# Reshaping a minibinder against an oxidoreductase dimerisation domain

The binder covered a stretch of β-strands and neighbouring loops, rich in aromatic and aliphatic side chains, with a few charged ones among them. This surface belonged to the target, a pyridine nucleotide-disulphide oxidoreductase dimerisation domain-containing protein from *Acidiphilium acidophilum*. All structures and shifts in binding described here were computed, and none was measured.

Target sequence: MNFHGVPYTVFTEPEIAWVGIDQPAALAAGLPAATTRYDYLTDSRAQIYGETDGFIKLVFDTSNGVLLGAQIAGLDAAQVIAPLALAVHAGTTATTLTEMVFPHPMITEGINKAARQFRP

Starting binder, 94 residues: GLSPEERRERRALPRLRVQVQKDGARVDPEITARRAFRILAGLDEIAIRYLEFMIAGLRAWPLDELSRRTQRVIRENIAWTQGVLAAVRRLAAQ

Structure prediction before any mutation:
């Protein structure tokens, strides 16, 4: 059974969630990789709830832009990881994540903003 | 299509994930392991692999970029998940 696109969640305070691999694991496997980061401090939904301690971290293959993994800490991490699990499963690229329209104000728009930081 | 075993695996994994998430570190790992073992009905390898991937993922967090509160949460969950894994392995060996 392949666990590549299987998300993991821990329902504590703060919530944490992740899918795929981190940058060190990608580099150890011979994949060129870079990370991008979106801080909850700047997120409109997190600000509305007063829950701004957190971040979204994305890992991309720099040779083809494919999303290799994600780590989220903060409000609703378990919900925000779900579209990222789909993206990892599907081999989605930074280009696609940047071109998508995410709802506002929702923490998931941070996926789009983090993807926009990717420079191959 | 899928073999009967593959269909059992696909049905079991979501239930395992829900049980692990519902229990968390506030539940004795032995209790969670026994619940997981019942859900899997002979698919012990799936539980072992899921828990191993969870531990590896928890260990991959960059602790120096996290608050002290989040660091504590991660460490507690590594220890808990290791306990669940050890108990599942003991049950599978019986």
């Amino acid at each position: 059974m392949n666990f590549h696109g299987v998300p993991y969640t821990v329902f504590t305070e703060p919530e944490i969630a992740w899918v795929g691999i981190d940058q060190p694991a990608a580099l150890a496997a011979g994949l060129p990789a870079a990370t991008t980061r979106y801080d909850y401090l700047t997120d409109s939904r997190a600000q509305i709830y007063g829950e701004t301690d957190g971040f979204i971290k994305l890992v991309f293959d720099t040779s083809n832009g494919v999303l290799l993994g994600a780590q989220i800490a903060g409000l609703d991490a378990a919900q925000v990881i779900a579209p990222l699990a789909l993206a990892v499963h599907a081999g989605t690229t930074a280009t696609t994540l940047t071109e998508m329209v995410f709802p506002h104000p929702m923490i998931t728009e941070g996926i789009n903003k983090a993807a926009r930081q990717f420079r191959p | 299509g899928l073999s009967p075993e593959e269909r059992r695996e696909r049905r079991a994994l979501p239930r395992l994930r829900v049980q692990v998430q519902k229990d968390g570190a506030r539940v004795d790992p032995e209790i969670t392991a026994r619940r997981a073992f019942r859900i899997l009905a002979g698919l012990d390898e799936i539980a072992i692999r899921y828990l191993e991937f969870m531990i590896a993922g928890l260990r991959a967090w960059p602790l120096d970029e996290l608050s002290r509160r989040t660091q504590r949460v991660i460490r507690e969950n590594i220890a808990w998940t290791q306990g669940v894994l050890a108990a599942v392995r003991r049950l599978a060996a019986q």

The binder met the target with helices 1, 3 and 4 and the loop joining the last two. Each round altered the best design so far, called the parent.

## Round 1: E9Q

Once E9Q was introduced, the binder was predicted to be neither tighter nor weaker. Glu9, in helix 1, had only grazed the target's Met1. The neutral glutamine rested against Met1 more fully, to no evident benefit, and the parent was retained.

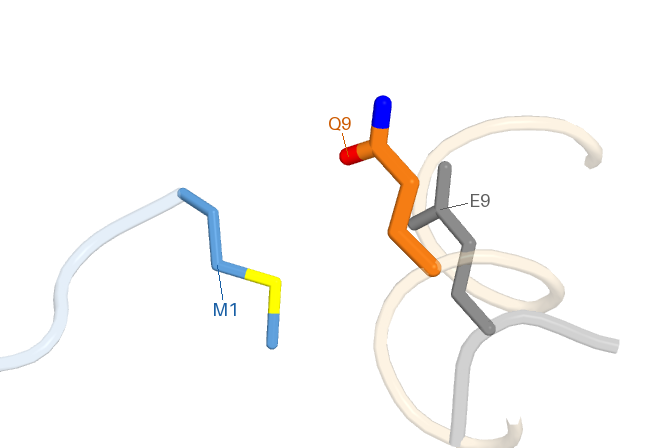
E9Q beside the target's Met1, with the old side chain in gray, the new one in orange and target residues in blue. These views use one predicted model apiece and draw its polar contacts as dashes; some don't hold up in repeat predictions, and the text doesn't count them.

## Round 2: E9K

Were the binder to take on E9K, the expected result would be essentially no change in binding. Lysine, like glutamate, only brushed the target's Met1. Charge seemed to matter little at this peripheral position, and Glu9 stayed.

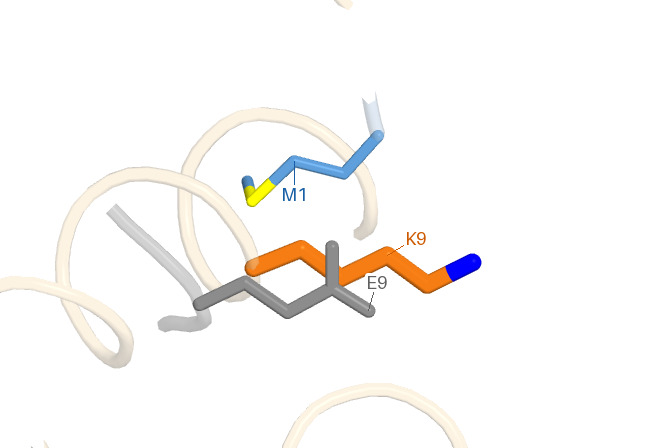
E9K beside the target's Met1.

## Round 3: Y50L, W61L and V73A

Introduced together, Y50L, W61L and V73A gave a severely compromised predicted affinity, with no reliable bound structure. In the parent, Tyr50 of helix 3 lay against the target's Phe3 and Tyr8, and Val73 of helix 4 against Thr12. The binder's loop residue Trp61 nestled among the target's Ile16, Trp18, Phe55, Gln71, Ile72 and Ala73. Every replacement was smaller, so lost packing was a plausible cause, though no single change could be blamed. All were discarded.

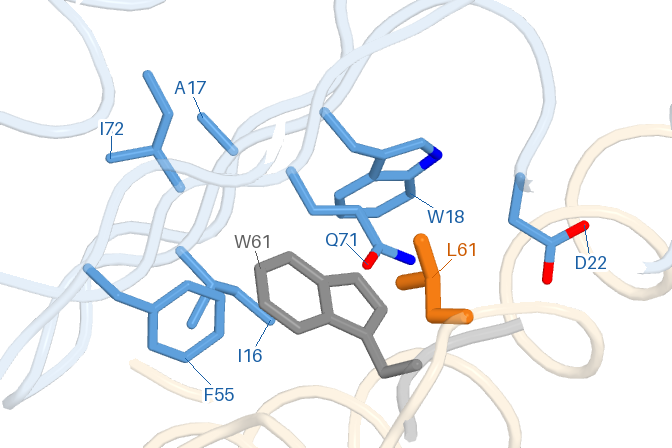
W61L laid onto the parent's pose, near target residues including Ile16, Trp18 and Phe55.

## Round 4: V73Q

In modelled binding, the V73Q variant was greatly improved. Glutamine kept valine's contact with the target's Thr12 and added a hydrogen bond to the backbone of Glu13. Its longer, amide-tipped side chain probably suited a loop with backbone groups available for pairing.

Elsewhere, the binder's Thr70 also bonded to the Glu13 backbone and Leu13 reached the target's Val6, while Ala60 lost its contacts with the target's Asp22 and Gln71. This variant became the parent.

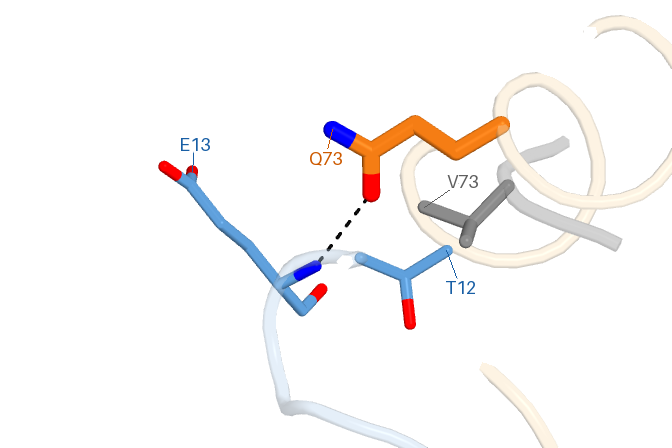
V73Q with the target's Thr12 and Glu13.

## Round 5: E9Q

Once E9Q was introduced into the new parent, predicted binding became neither tighter nor weaker. Both side chains merely skimmed the target's Met1. The binder's Arg49 lost its hydrogen bond to the Met1 backbone without apparent cost. The change was not kept.

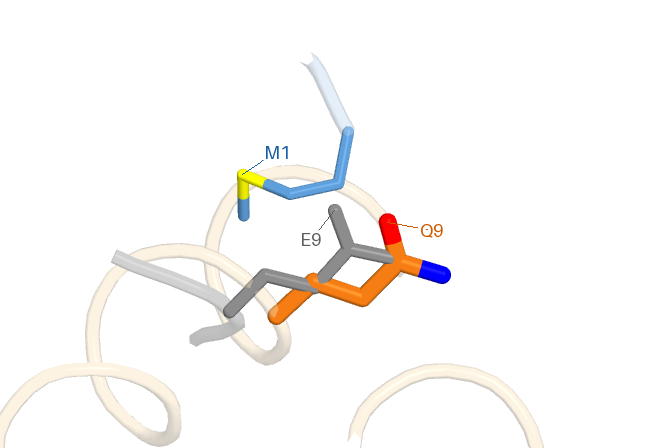
E9Q near the target's Met1.

## Round 6: R69Y

With R69Y, the computed result was no appreciable change in binding. Arg69, in helix 4, had lain against the target's Glu13 and formed a salt bridge with it. Tyrosine preserved only the packing, while the binder's Arg17 gained contact with the target's Pro7. The salt bridge therefore appeared dispensable, although the parent was retained.

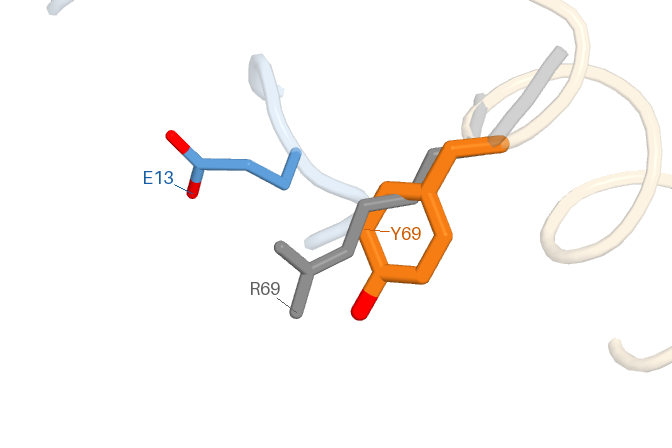
R69Y beside the target's Glu13.

## Round 7: F53E, W61Y and E65P

The combination of F53E, W61Y and E65P gave a sharply reduced predicted affinity and no dependable model of the complex. F53E put a charge where helix 3 had met the target's aromatic Phe3 and Tyr8. W61Y shrank the loop's large ring, and E65P removed salt bridges to the target's Arg37 and Lys57 while constraining the backbone. Their effects could not be separated, and the set was dropped.

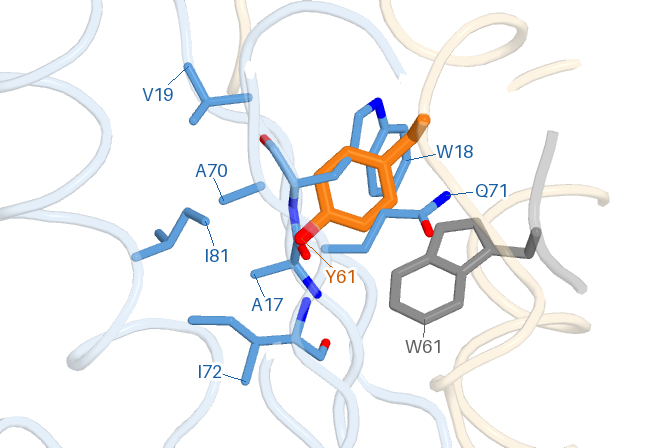
W61Y superimposed on the parent's pose, near target residues including Ala17, Trp18, Gln71 and Ile72.

## Round 8: G57W

The G57W variant was predicted to be badly impaired in binding, and could not be placed on the target with confidence. Gly57, in helix 3, had made only glancing contact with the target's Trp18. Glycine lets a helix approach a surface closely, and there was probably no room for an indole ring. Gly57 was kept.

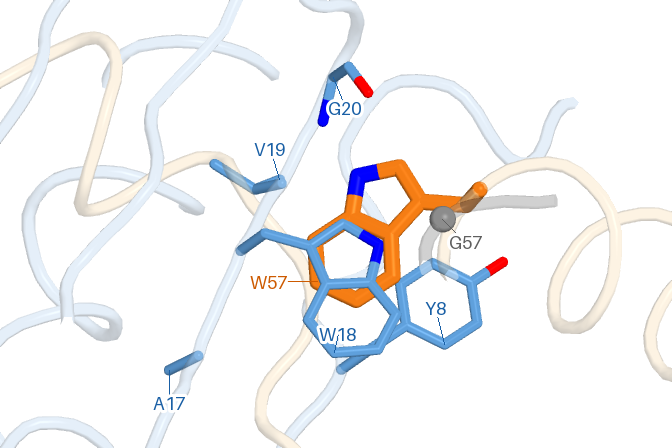
G57W laid onto the parent's pose, near target residues including Tyr8 and Trp18.

## Round 9: L13F, T70I and I74Y

Once L13F, T70I and I74Y were introduced, the binder became much weaker in the prediction, with no trustworthy pose. Leu13 had rested on the target's Met1, Phe3 and Val6, and Ile74 on Ile16, so aromatic replacements may have crowded these sites. Isoleucine also lacked the hydroxyl with which Thr70 could bond to the target's Glu13 backbone. Any of these might have contributed, and none was carried forward.

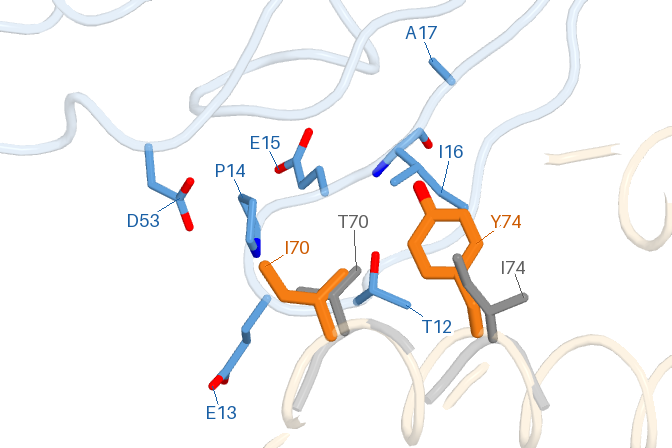
T70I and I74Y overlaid on the parent's pose, near target residues including Thr12, Glu13 and Ile16.

## Round 10: I74M

Were the binder to take on I74M, the expected result would be a loss of binding. Methionine still met the target's Ile16 from helix 4. The binder's Arg49 lost its bond to the Met1 backbone, but that had been harmless in round 5, so the contacts did not explain the decline. The stiffer, branched isoleucine may simply have fitted better, and it stayed.

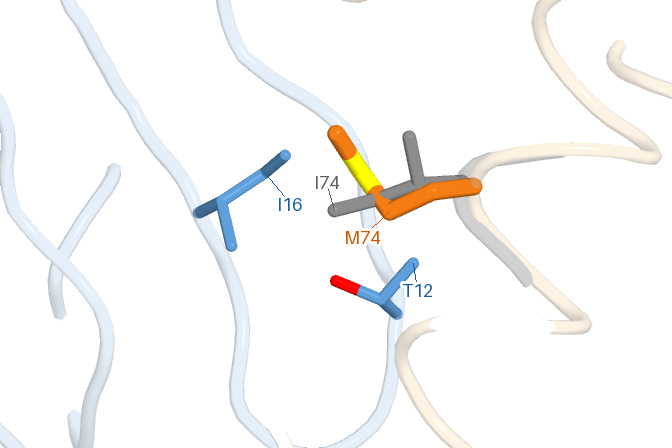
I74M with the target's Thr12 and Ile16.

## Round 11: E65K

Introduced alone, E65K gave a heavily compromised computed affinity and no credible bound arrangement. The loop's Glu65 had paired with the target's Arg37 and Lys57, and lysine presumably turned that attraction into repulsion. The change was rejected. Its effect suggested that losing Glu65 had also contributed in round 7.

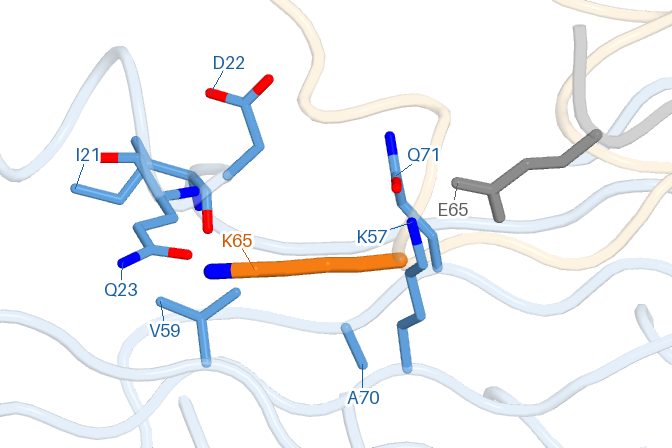
E65K placed on the parent's pose, near target residues including Asp22, Lys57 and Gln71.

## Round 12: Q21E

In predicted binding, the Q21E variant was improved. Gln21, in helix 1, had hydrogen-bonded to the target's Thr9 and touched Phe11. Glutamate gave up Phe11 but settled against Thr9, bonding to both its side chain and its backbone. A carboxylate accepts hydrogen bonds at either oxygen, which probably suited this strand.

The binder's Arg17 also gained packing against the target's Pro7, and the Ala60 backbone regained its bond to Gln71. The variant became the parent.

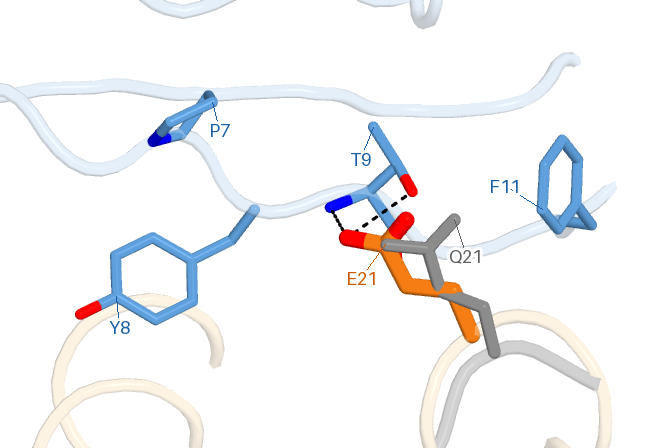
Q21E with the target's Pro7, Tyr8, Thr9 and Phe11.

## Round 13: F53L, M54R and W61Y

Once F53L, M54R and W61Y were introduced, the binder was predicted to bind more tightly, and all three were carried forward. Leu53 preserved the contacts with the target's Phe3 and Tyr8. Arg54, whose long side chain can lie along aromatic rings, met Tyr8 and Trp18 as methionine had.

Tyr61 kept tryptophan's packing partners except Ala73, and added hydrogen bonds to the backbone of the target's Ala17 and Ile72. Nearby, the binder's Pro62 replaced Leu66 against the target's Phe55. The new bonds offered an attractive explanation, but no change was tested alone. W61Y was evidently tolerable, which pointed to its companions as the trouble in round 7.

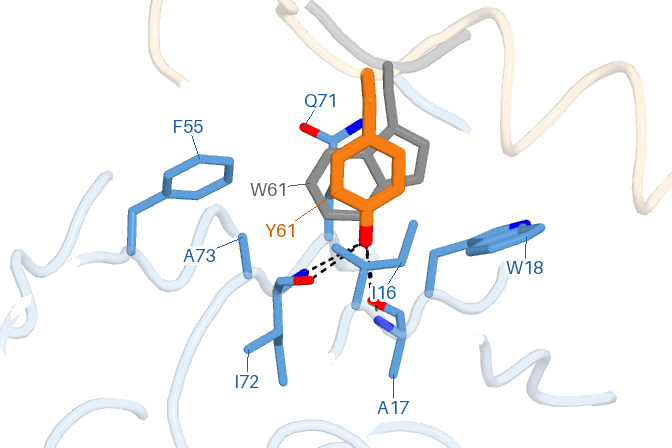
W61Y among target residues including Ile16, Ala17, Trp18, Phe55 and Ile72.

## Round 14: R10W

With R10W, the modelled result was virtually no change in binding. Arg10, in helix 1, had no persistent partner on the target, whereas tryptophan reached Met1. As at position 9, extra contact with the target's terminus seemed to be worth little. The parent stood.

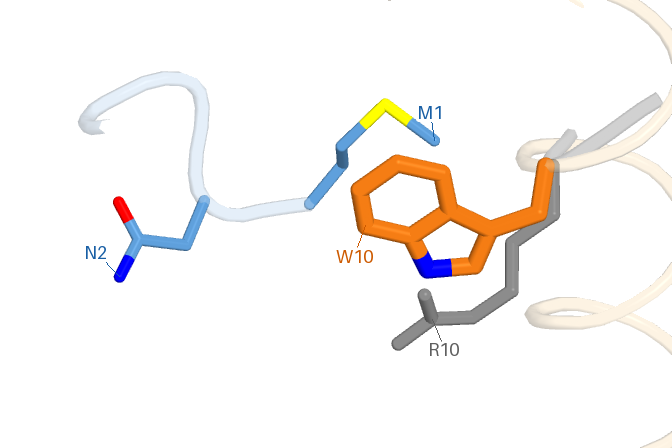
R10W beside the target's Met1 and Asn2.

## Round 15: Y50V, R69K and T70Y

Together, Y50V, R69K and T70Y gave a greatly diminished predicted affinity and no convincing complex. Valine removed the ring that had met the target's Phe3 and Tyr8, and tyrosine replaced the small threonine bonded to the Glu13 backbone. R69K conserved the charge facing Glu13 at a position already found tolerant, making the other two likelier causes. All were set aside.

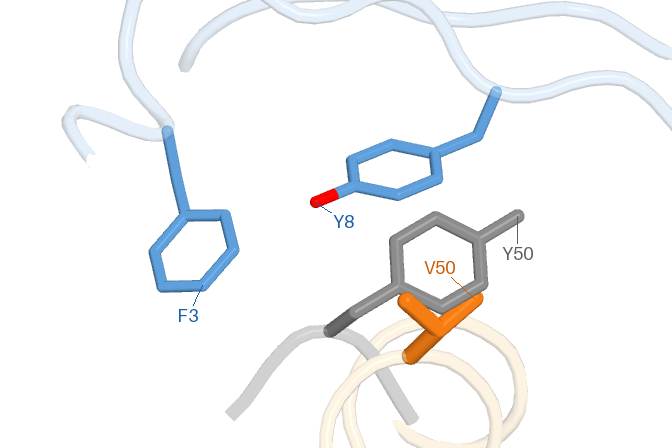
Y50V beside the target's Phe3 and Tyr8.

## Round 16: L13A, L58M and N77Y

The variant with L13A, L58M and N77Y was strongly impaired in computed binding. Ala13 made none of leucine's steady contacts with the target's Met1, Phe3 and Val6. Met58, in helix 3, kept Trp18 and added Val10, which Tyr77 touched from helix 4 as asparagine had.

The binder shifted on the target. Its Tyr50, Glu65 and Thr70 gained packing, but Arg17 lost its hold on the target's Pro7, and Glu21 its bond to the Thr9 backbone. Helix 1 appeared to have loosened, whether through the smaller alanine or the added bulk elsewhere. The parent was retained.

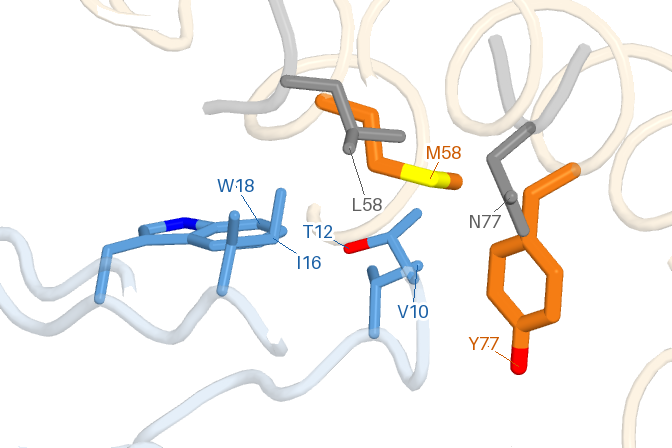
L58M and N77Y with the target's Val10, Thr12, Ile16 and Trp18.

## The final design

The best design came from round 13 and carried Q21E, F53L, M54R, W61Y and V73Q. It had a confidently modelled interface and was predicted to bind far better than the starting binder.

Final sequence: GLSPEERRERRALPRLRVQVEKDGARVDPEITARRAFRILAGLDEIAIRYLELRIAGLRAYPLDELSRRTQRQIRENIAWTQGVLAAVRRLAAQ

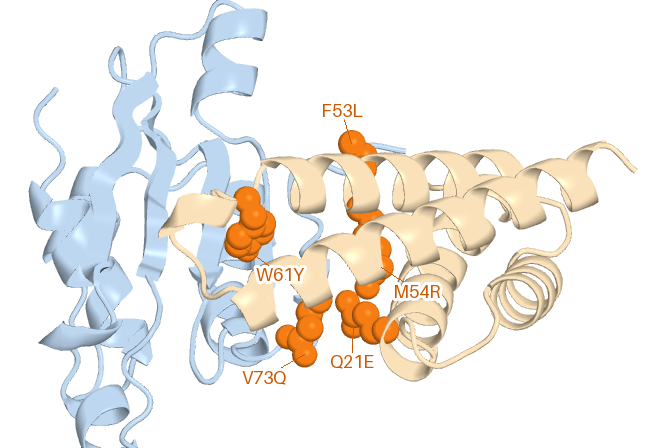
The final complex, with the target in pale blue, the binder in pale orange and side chains that differ from the start as orange spheres.

## What the target wanted from a binder

The predictions favored polar side chains able to pair with the target's backbone: Glu21 at Thr9, and Gln73, alongside Thr70, at Glu13. They also favored a negative charge at binder position 65, facing the target's Arg37 and Lys57.

Packing carried much of the remaining interface. The binder's Leu13, Tyr50 and Leu53 covered the region around the target's Phe3, Arg54 and Leu58 lay on Trp18, and Ile74 met Ile16. Position 61 held an aromatic ring between the target's Ile16, Trp18 and Phe55, with tyrosine adding backbone hydrogen bonds.

The predictions disfavored bulk at binder position 57, a positive charge at 65 and methionine at 74. Shrinking Leu13 or Tyr50 and replacing Thr70 also looked risky, though these were tried only in combinations. The changes tried singly at positions 9, 10 and 69 made little difference.